# Designing a minibinder for YpbS

The target is the uncharacterized protein YpbS from Bacillus subtilis.

Target sequence: MSEVHKAISAHSSKQHEHIKAFMRLENMRELAIEEAVAKCRNDEPYTTDAINEITEQMNQLAKKGIVPTRRLVSKEMVREYVSRM

Starting binder: EEEELEEMLERMKKVMRLLRLLARRYARDIRKLAKENGLPEEDTQELLKEAREQLKELMEEKKEIIKKHPSNVSGKFGGNKELKEAEKEDAQ

Backbone model:
Amino acid sequence: MSEVHKAISAHSSKQHEHIKAFMRLENMRELAIEEAVAKCRNDEPYTTDAINEITEQMNQLAKKGIVPTRRLVSKEMVREYVSRM
Amino acid sequence: EEEELEEMLERMKKVMRLLRLLARRYARDIRKLAKENGLPEEDTQELLKEAREQLKELMEEKKEIIKKHPSNVSGKFGGNKELKEAEKEDAQ
């Protein structure tokens, strides 16, 4: 009882840490997207490299646990979004 | 004002949908391990309660972030397709 409970609790703590990491990465990804969109709106040079570095980390977490994946973002996707603004 | 409120509510709706997915998966994982290892139901319910409380804390933290920055600029890129696909996987 105690040993099984402790083992499952330890597994759950790891899953919780993965969810926390995912949520932090999501917040960072949101800010990176906003920066790229702002640059694109102002006709400034921009990339989506920072967005996609974060996205890849999120997708690595998805392989290890219960969190979903996120799509990579191309420069074209940002431009299309801005064109509809 | 009204447009900003609508964006905030849409962001919150997406976060709630994500957290519901995670809550179901987290609970499923706990129940599977409990069944496989013969954990008594009382202990299983305690673990499920802890998981729900942990996710509630994360939800409240995200709600505060959204209240401070209600704009949903990133929402087009927020993984709606991936979330929908994850929900379909769980339904099977």

All structures and binding changes described here are a computational model's predictions, not experimental observations.

## Along the target's N-terminal helix

The starting binder is the first baseline. Its L33 touches target I8 and H11, A34 grazes I8, L39 covers V4, H5 and I8, and V73 meets E34, V37 and Y81. What follows from L to K at position 33, A to M at 34, L to Y at 39 and V to I at 73?

The mutant is predicted to bind more weakly, so the baseline stays. M34 packs against target I8, but K33 keeps only H11, Y39 covers V4 and A7, and I73 loses E34. Removing both leucines from I8 may cost more than methionine restores, though no replacement is isolated.

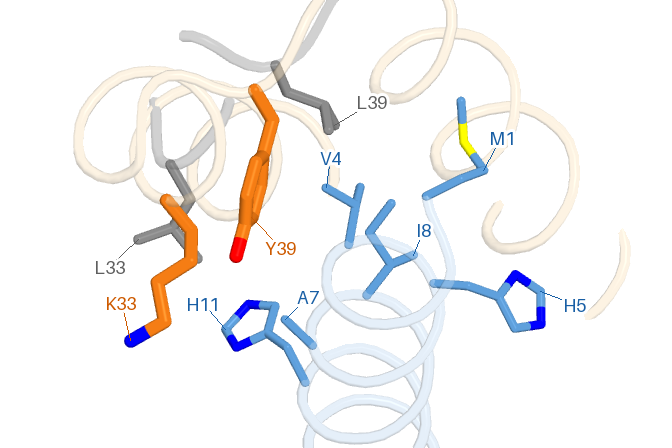
L to Y at position 39 and L to K at 33 near target V4, I8 and H11, with old side chains gray, new ones orange and target residues blue. In every panel, a dashed line is a polar contact in that particular model; only those that persist from model to model count as bonds in the text.

Binder I65 only brushes target N27. What does I to S at position 65 do?

It is predicted to be neutral and is not kept. Serine is equally peripheral to N27, suggesting that the larger hydrophobic side chain contributes little.

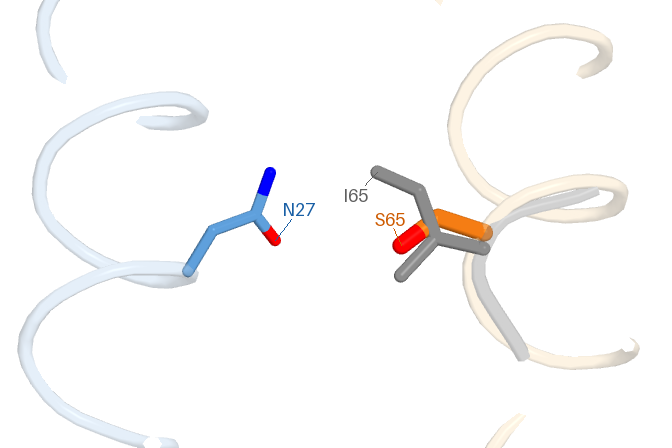
I to S at position 65, beside target N27.

Binder L58 rests against target H16, I19 and K20. How does L to F at position 58 fare?

The replacement is predicted to destabilize the complex and is dropped. The ring additionally reaches target M23, but hydrogen bonds to Q15 and H5 disappear elsewhere while one to H16 forms. The extra bulk may disturb the fit along the helix.

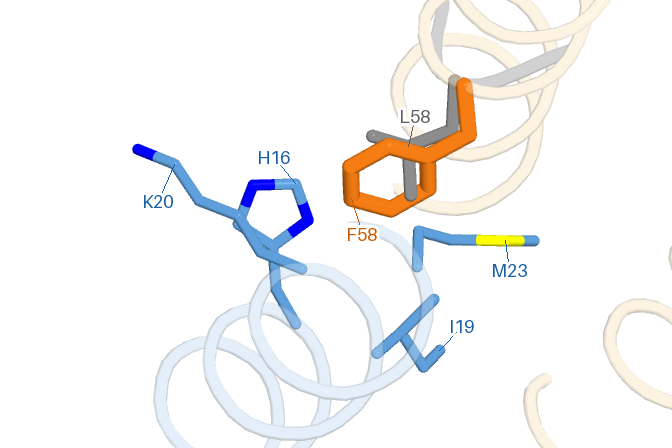
L to F at position 58, with target H16, I19, K20 and M23.

Binder L33 lies against target I8 and H11. What is the effect of L to A at position 33?

Predicted binding is about the same, and the baseline stands. Alanine still touches I8 but loses H11, so leucine's full length appears dispensable here.

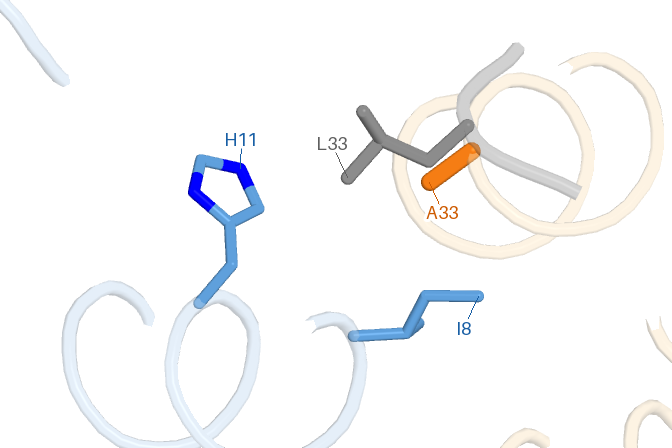
L to A at position 33, with target I8 and H11.

Binder E46 scarcely reaches target H5. What about E to Y at position 46?

By the model, this mutant is about as likely to bind, and it is set aside. Tyrosine settles against H5, while binder D43 loses its hydrogen bond to that histidine. The gain and loss may offset each other.

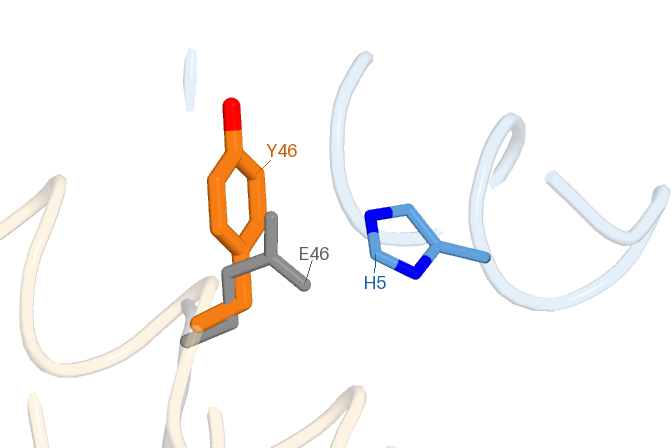
E to Y at position 46, beside target H5.

## The binder's loops and flanking helices

Binder F77 sits among target I33, V73, M77, V78 and Y81, and its backbone hydrogen-bonds to R29. What happens with F to Y at position 77?

The mutant is far less likely to bind, by the model, and is rejected. No reliable binding arrangement emerges, so there are no new contacts to interpret. Tyrosine adds only a hydroxyl, which suggests that this hydrophobic pocket lacks either the room or a hydrogen-bonding partner for it.

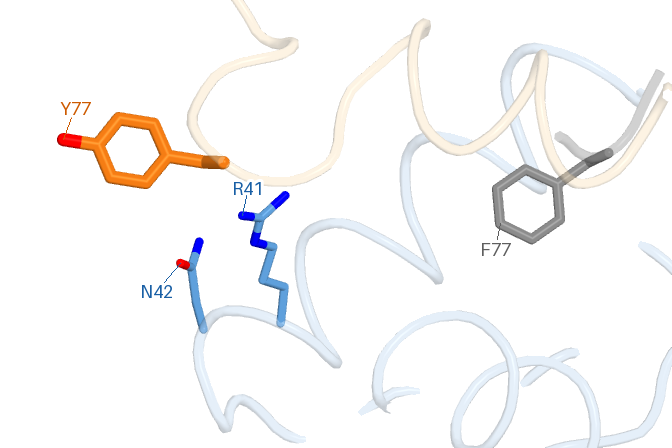
F to Y at position 77, with the old binder overlaid on the new pose and target R41 and N42 drawn.

Binder N37 touches target V4, L58 meets H16, I19 and K20, K76 leans on Y81, and F77 fills its pocket. What results from N to W at position 37, L to E at 58, K to V at 76 and F to L at 77?

Binding is predicted to be much weaker, and the baseline stays. The model cannot place the binder with confidence. A smaller pocket residue and a charge beside hydrophobic target I19 are plausible causes, but their effects cannot be separated.

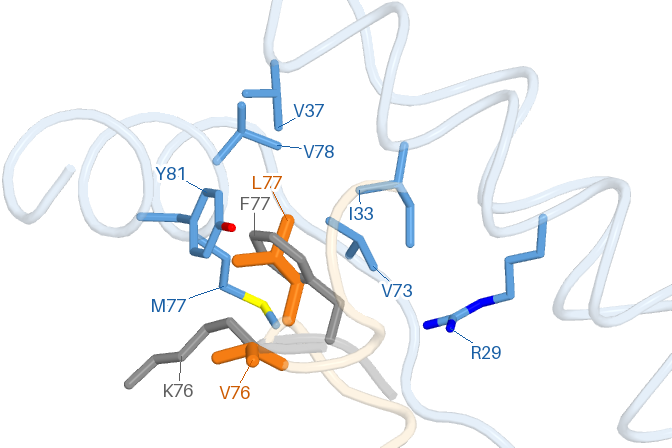
F to L at position 77 and K to V at 76, with target I33, V73, M77 and Y81.

Binder L33, L39 and L47 surround target I8 and its neighbors, while H69 touches and hydrogen-bonds to E34. How do L to K at position 33, L to Y at 39, L to V at 47 and H to N at 69 combine?

Together they are predicted to be neutral and are not adopted. K33 touches only target H11, but Y39 and V47 maintain contact with I8, and N69 preserves the bond to E34. These retained interactions may suffice.

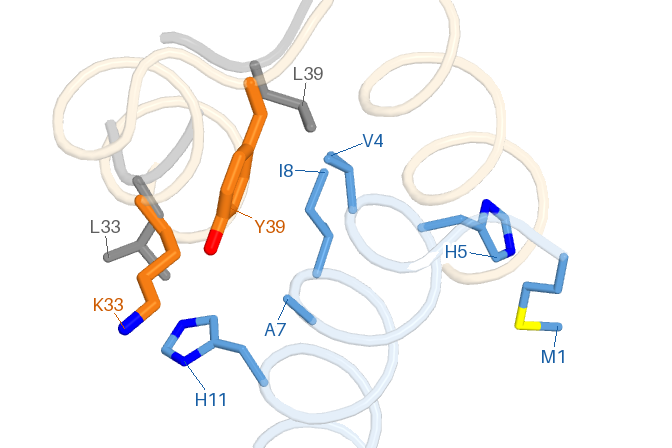
L to Y at position 39 and L to K at 33, with target V4, I8 and H11.

Binder L47 contacts target H5, I8 and S9. What does L to K at position 47 do?

Predicted stability hardly changes, so leucine stays. Lysine touches I8 and hydrogen-bonds to S9. Its long carbon chain probably substitutes for some of leucine's packing, while its tip suits the polar serine.

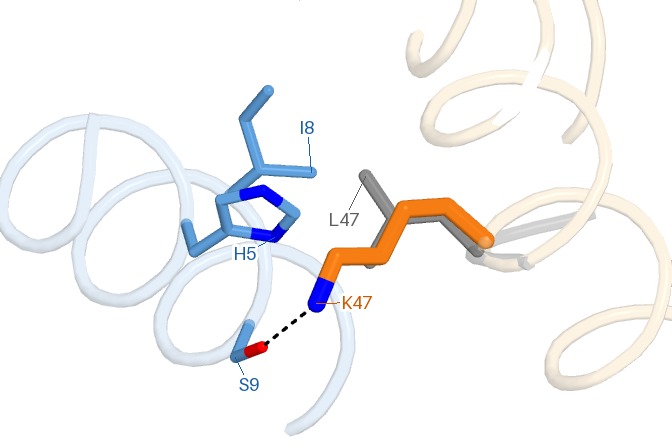
L to K at position 47, with target H5, I8 and S9.

In the binder's third helix, G79 makes marginal contact with target R70. How does G to A at position 79 fare?

It is predicted to be neutral and is not retained. Alanine remains at the fringe. Binder E82 gains a salt bridge to target R70 while F77 loses its backbone bond to R29, possibly an even trade.

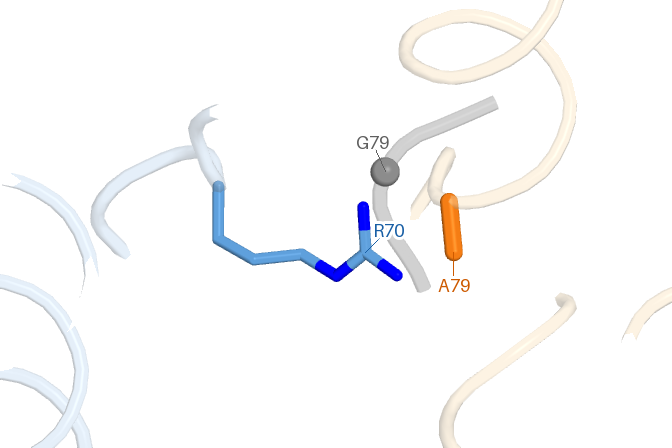
G to A at position 79, beside target R70.

Binder R25 hydrogen-bonds to the backbone of target I66, D43 bonds to H5, K62 engages M23, N27 and E30, and F77 occupies the pocket. What follows from R to I at position 25, D to Q at 43, K to N at 62 and F to V at 77?

The set is predicted to destabilize the complex greatly and is discarded. The binder's placement becomes uncertain. Valine may be too small for the pocket, although the replacements at the polar contacts could also contribute.

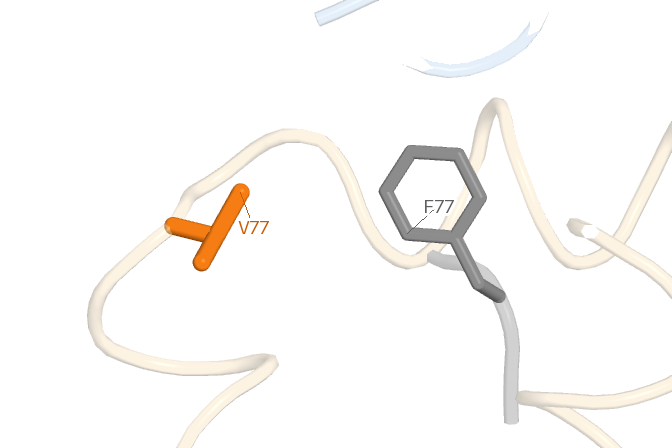
F to V at position 77, with the old binder overlaid on the new pose and no target residue drawn.

## Around target Q15 and E30

Binder D29 hydrogen-bonds to target H11 and Q15, I30 grazes S12, L47 meets H5, I8 and S9, and S74 touches E30 and I33. What comes of D to Y at position 29, I to H at 30, L to Y at 47 and S to R at 74?

The mutant is predicted to bind slightly more weakly and is not kept. H30 touches target I8 and bonds to S12, and R74 forms a salt bridge with E34. However, Y29 exchanges hydrogen bonds for packing, and Y47 makes little contact. The losses may narrowly outweigh the gains.

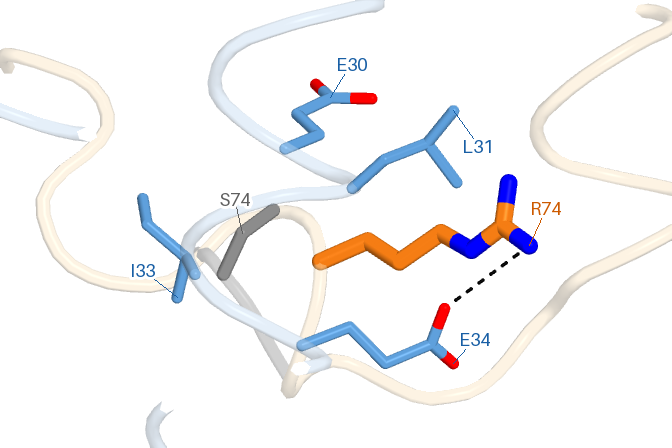
S to R at position 74, with target E30, I33 and E34.

Binder S74 lies against target E30 and I33. What about S to G at position 74?

The model finds binding about equally likely, leaving the baseline in place. Glycine only skims the target, so serine's packing seems to add little.

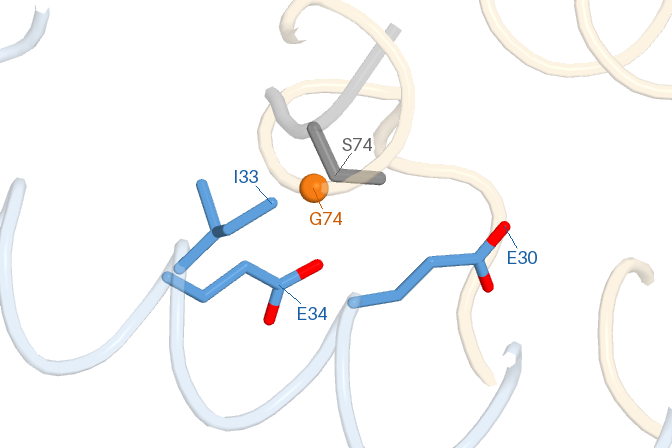
S to G at position 74, with target E30, I33 and E34.

Binder Y26 hydrogen-bonds to the backbone of target S12 and contacts S12, I19 and I66. What is the effect of Y to T at position 26?

It is predicted to be neutral and is not carried forward. The binder shifts, with threonine bonding to target Q15 and touching H16. Binder L18 now reaches I19 and I66, perhaps compensating for the missing ring.

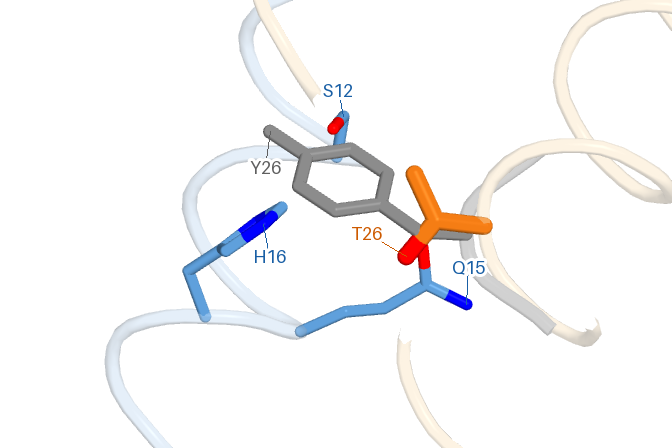
Y to T at position 26, with the old binder overlaid on the new pose near target S12, Q15 and H16.

## The face of the binder's first two helices

Binder K14 has no consistent partner, L39 covers target V4, H5 and I8, Q54 touches H16, and L55 touches I19. What happens with K to R at position 14, L to Y at 39, Q to N at 54 and L to M at 55?

The mutant is predicted to bind slightly more tightly and becomes the baseline. R14 forms salt bridges with target E26 and E30, though it approaches the like-charged R70. Y39 keeps leucine's contacts and adds a hydrogen bond to H5, while N54 and M55 retain their partners. The added polar interactions may help, but no single replacement can be credited.

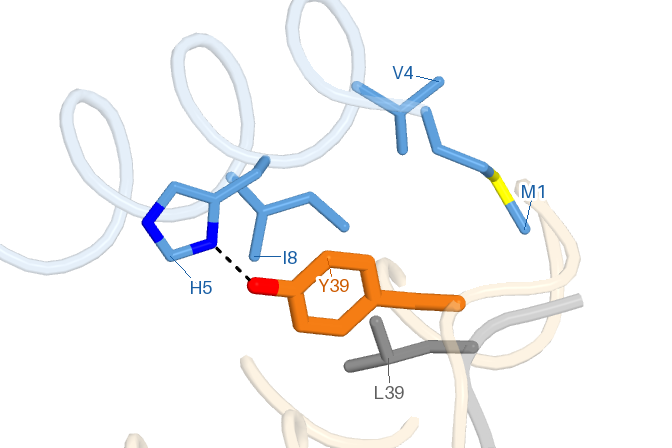
L to Y at position 39, with target V4, H5 and I8.

In this baseline, binder L47 contacts only target I8. How does L to V at position 47 fare?

It is predicted to stabilize the complex and is carried forward. Valine touches both I8 and S9, and binder P40 and D43 reach target V4, although Y39 loses its bond to H5. A shorter side chain may let this end sit closer. The same replacement appeared in an earlier neutral combination, so its benefit may depend on its neighbors.

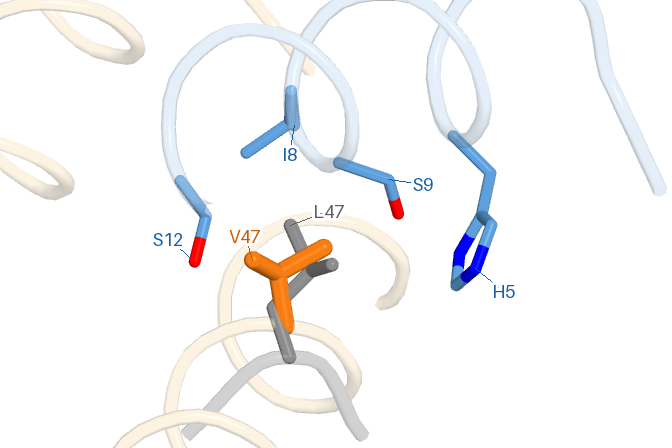
L to V at position 47, with target H5, I8, S9 and S12.

Binder D29 now touches and hydrogen-bonds to both target H11 and Q15. What does D to S at position 29 do?

The replacement is predicted to be beneficial and joins the baseline. Serine hydrogen-bonds to H11, now through its backbone as well, and still touches Q15. A small, uncharged polar group may fit closely here without the cost of stripping water from a carboxylate.

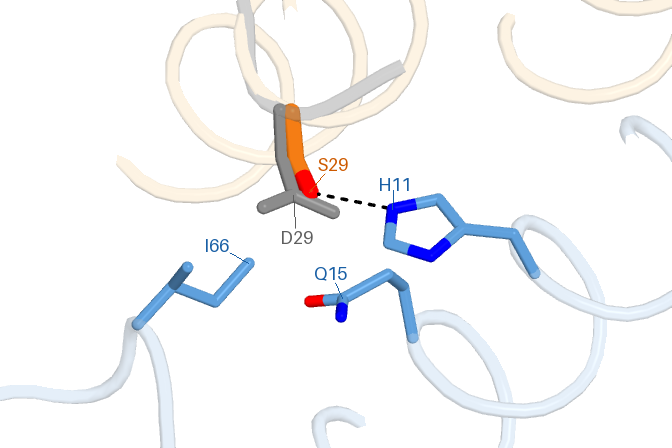
D to S at position 29, with target H11, Q15 and I66.

Binder E6 makes no lasting contact, Y26 bonds to target S12 and spans Q15, H16 and I19, L33 touches H11, and F77 fills the pocket. What results from E to K at position 6, Y to Q at 26, L to A at 33 and F to L at 77?

The combination is predicted to be deleterious and is dropped. K6 remains unengaged, Q26 loses target H16 and I19, and A33 hardly reaches H11. L77 stays in the pocket but loses target V73 and the backbone bond to R29. Reduced packing from the loss of both rings is a likely explanation.

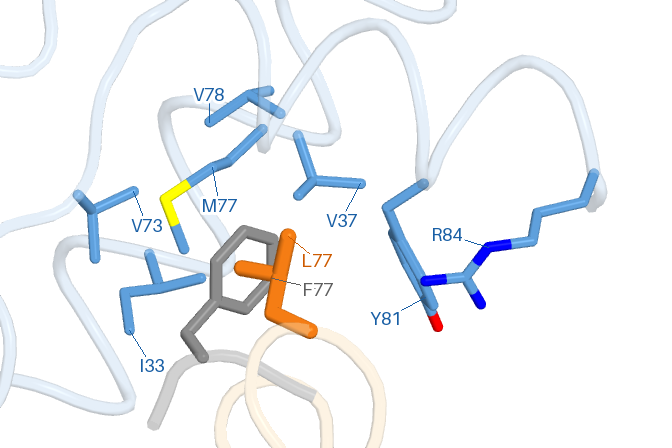
F to L at position 77, with target I33, V73, M77 and Y81.

Binder L22 contacts target I19 and V67, M55 touches I19, and T44 and A86 graze I8 and P68, respectively. What follows from L to M at position 22, T to V at 44, M to F at 55 and A to M at 86?

The mutant is predicted to bind far more weakly, so the baseline stays. M22, V44 and F55 keep the same partners, and M86 packs against target V67 and P68. Elsewhere, binder L18 and L19 lose target M23, and R25 moves its hydrogen bond from I66 to G65. These modest changes do not explain so large a drop.

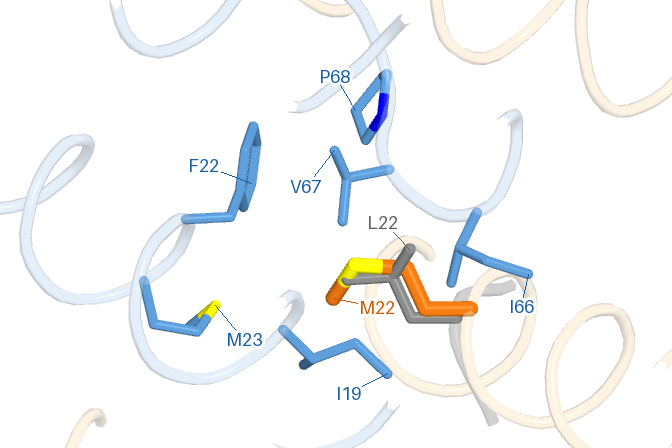
L to M at position 22, with target I19, F22, V67 and P68.

## The whole interface

The best design carries K to R at position 14, D to S at 29, L to Y at 39, L to V at 47, Q to N at 54 and L to M at 55. By the model, it is far more likely to bind than the start, and its interface is predicted with confidence.

Final binder: EEEELEEMLERMKRVMRLLRLLARRYARSIRKLAKENGYPEEDTQEVLKEARENMKELMEEKKEIIKKHPSNVSGKFGGNKELKEAEKEDAQ

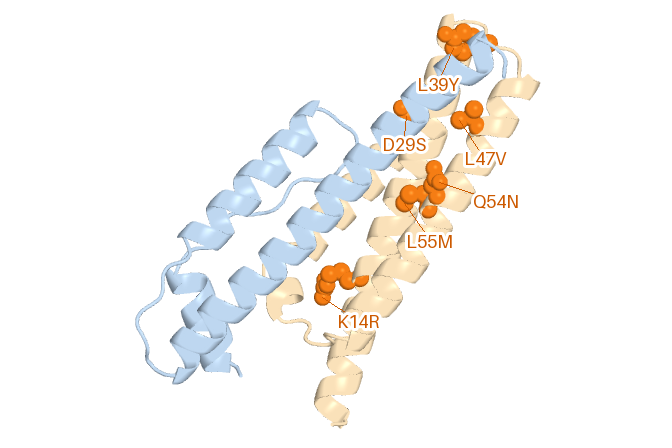
The final complex, with the target pale blue, the binder pale orange and side chains that differ from the start as orange spheres.

The predictions favor phenylalanine at binder position 77, in the pocket formed by target I33, V73, M77 and Y81. Every mutant that replaces it is predicted to bind more weakly, although only tyrosine is tested alone.

Along the target's N-terminal helix, they favor compact side chains: serine at binder position 29 against target H11 and Q15, and valine at 47 against H5, I8 and S9. In the middle, hydrophobic binder L18, L19, L22 and M55 cover the patch around target I19, M23 and V67. Binder Y26 and Y39 extend the packing, while R11 pairs with target E30 and R25 bonds to the backbone of I66. Binder positions 33, 46, 65, 74 and 79 tolerate the single replacements tried, as does 26 with a shift in pose.

The predictions argue against altering F77, enlarging L58 to phenylalanine, or combining bulkier residues around the central patch. On this target, a side chain that reaches more residues does not necessarily improve predicted binding.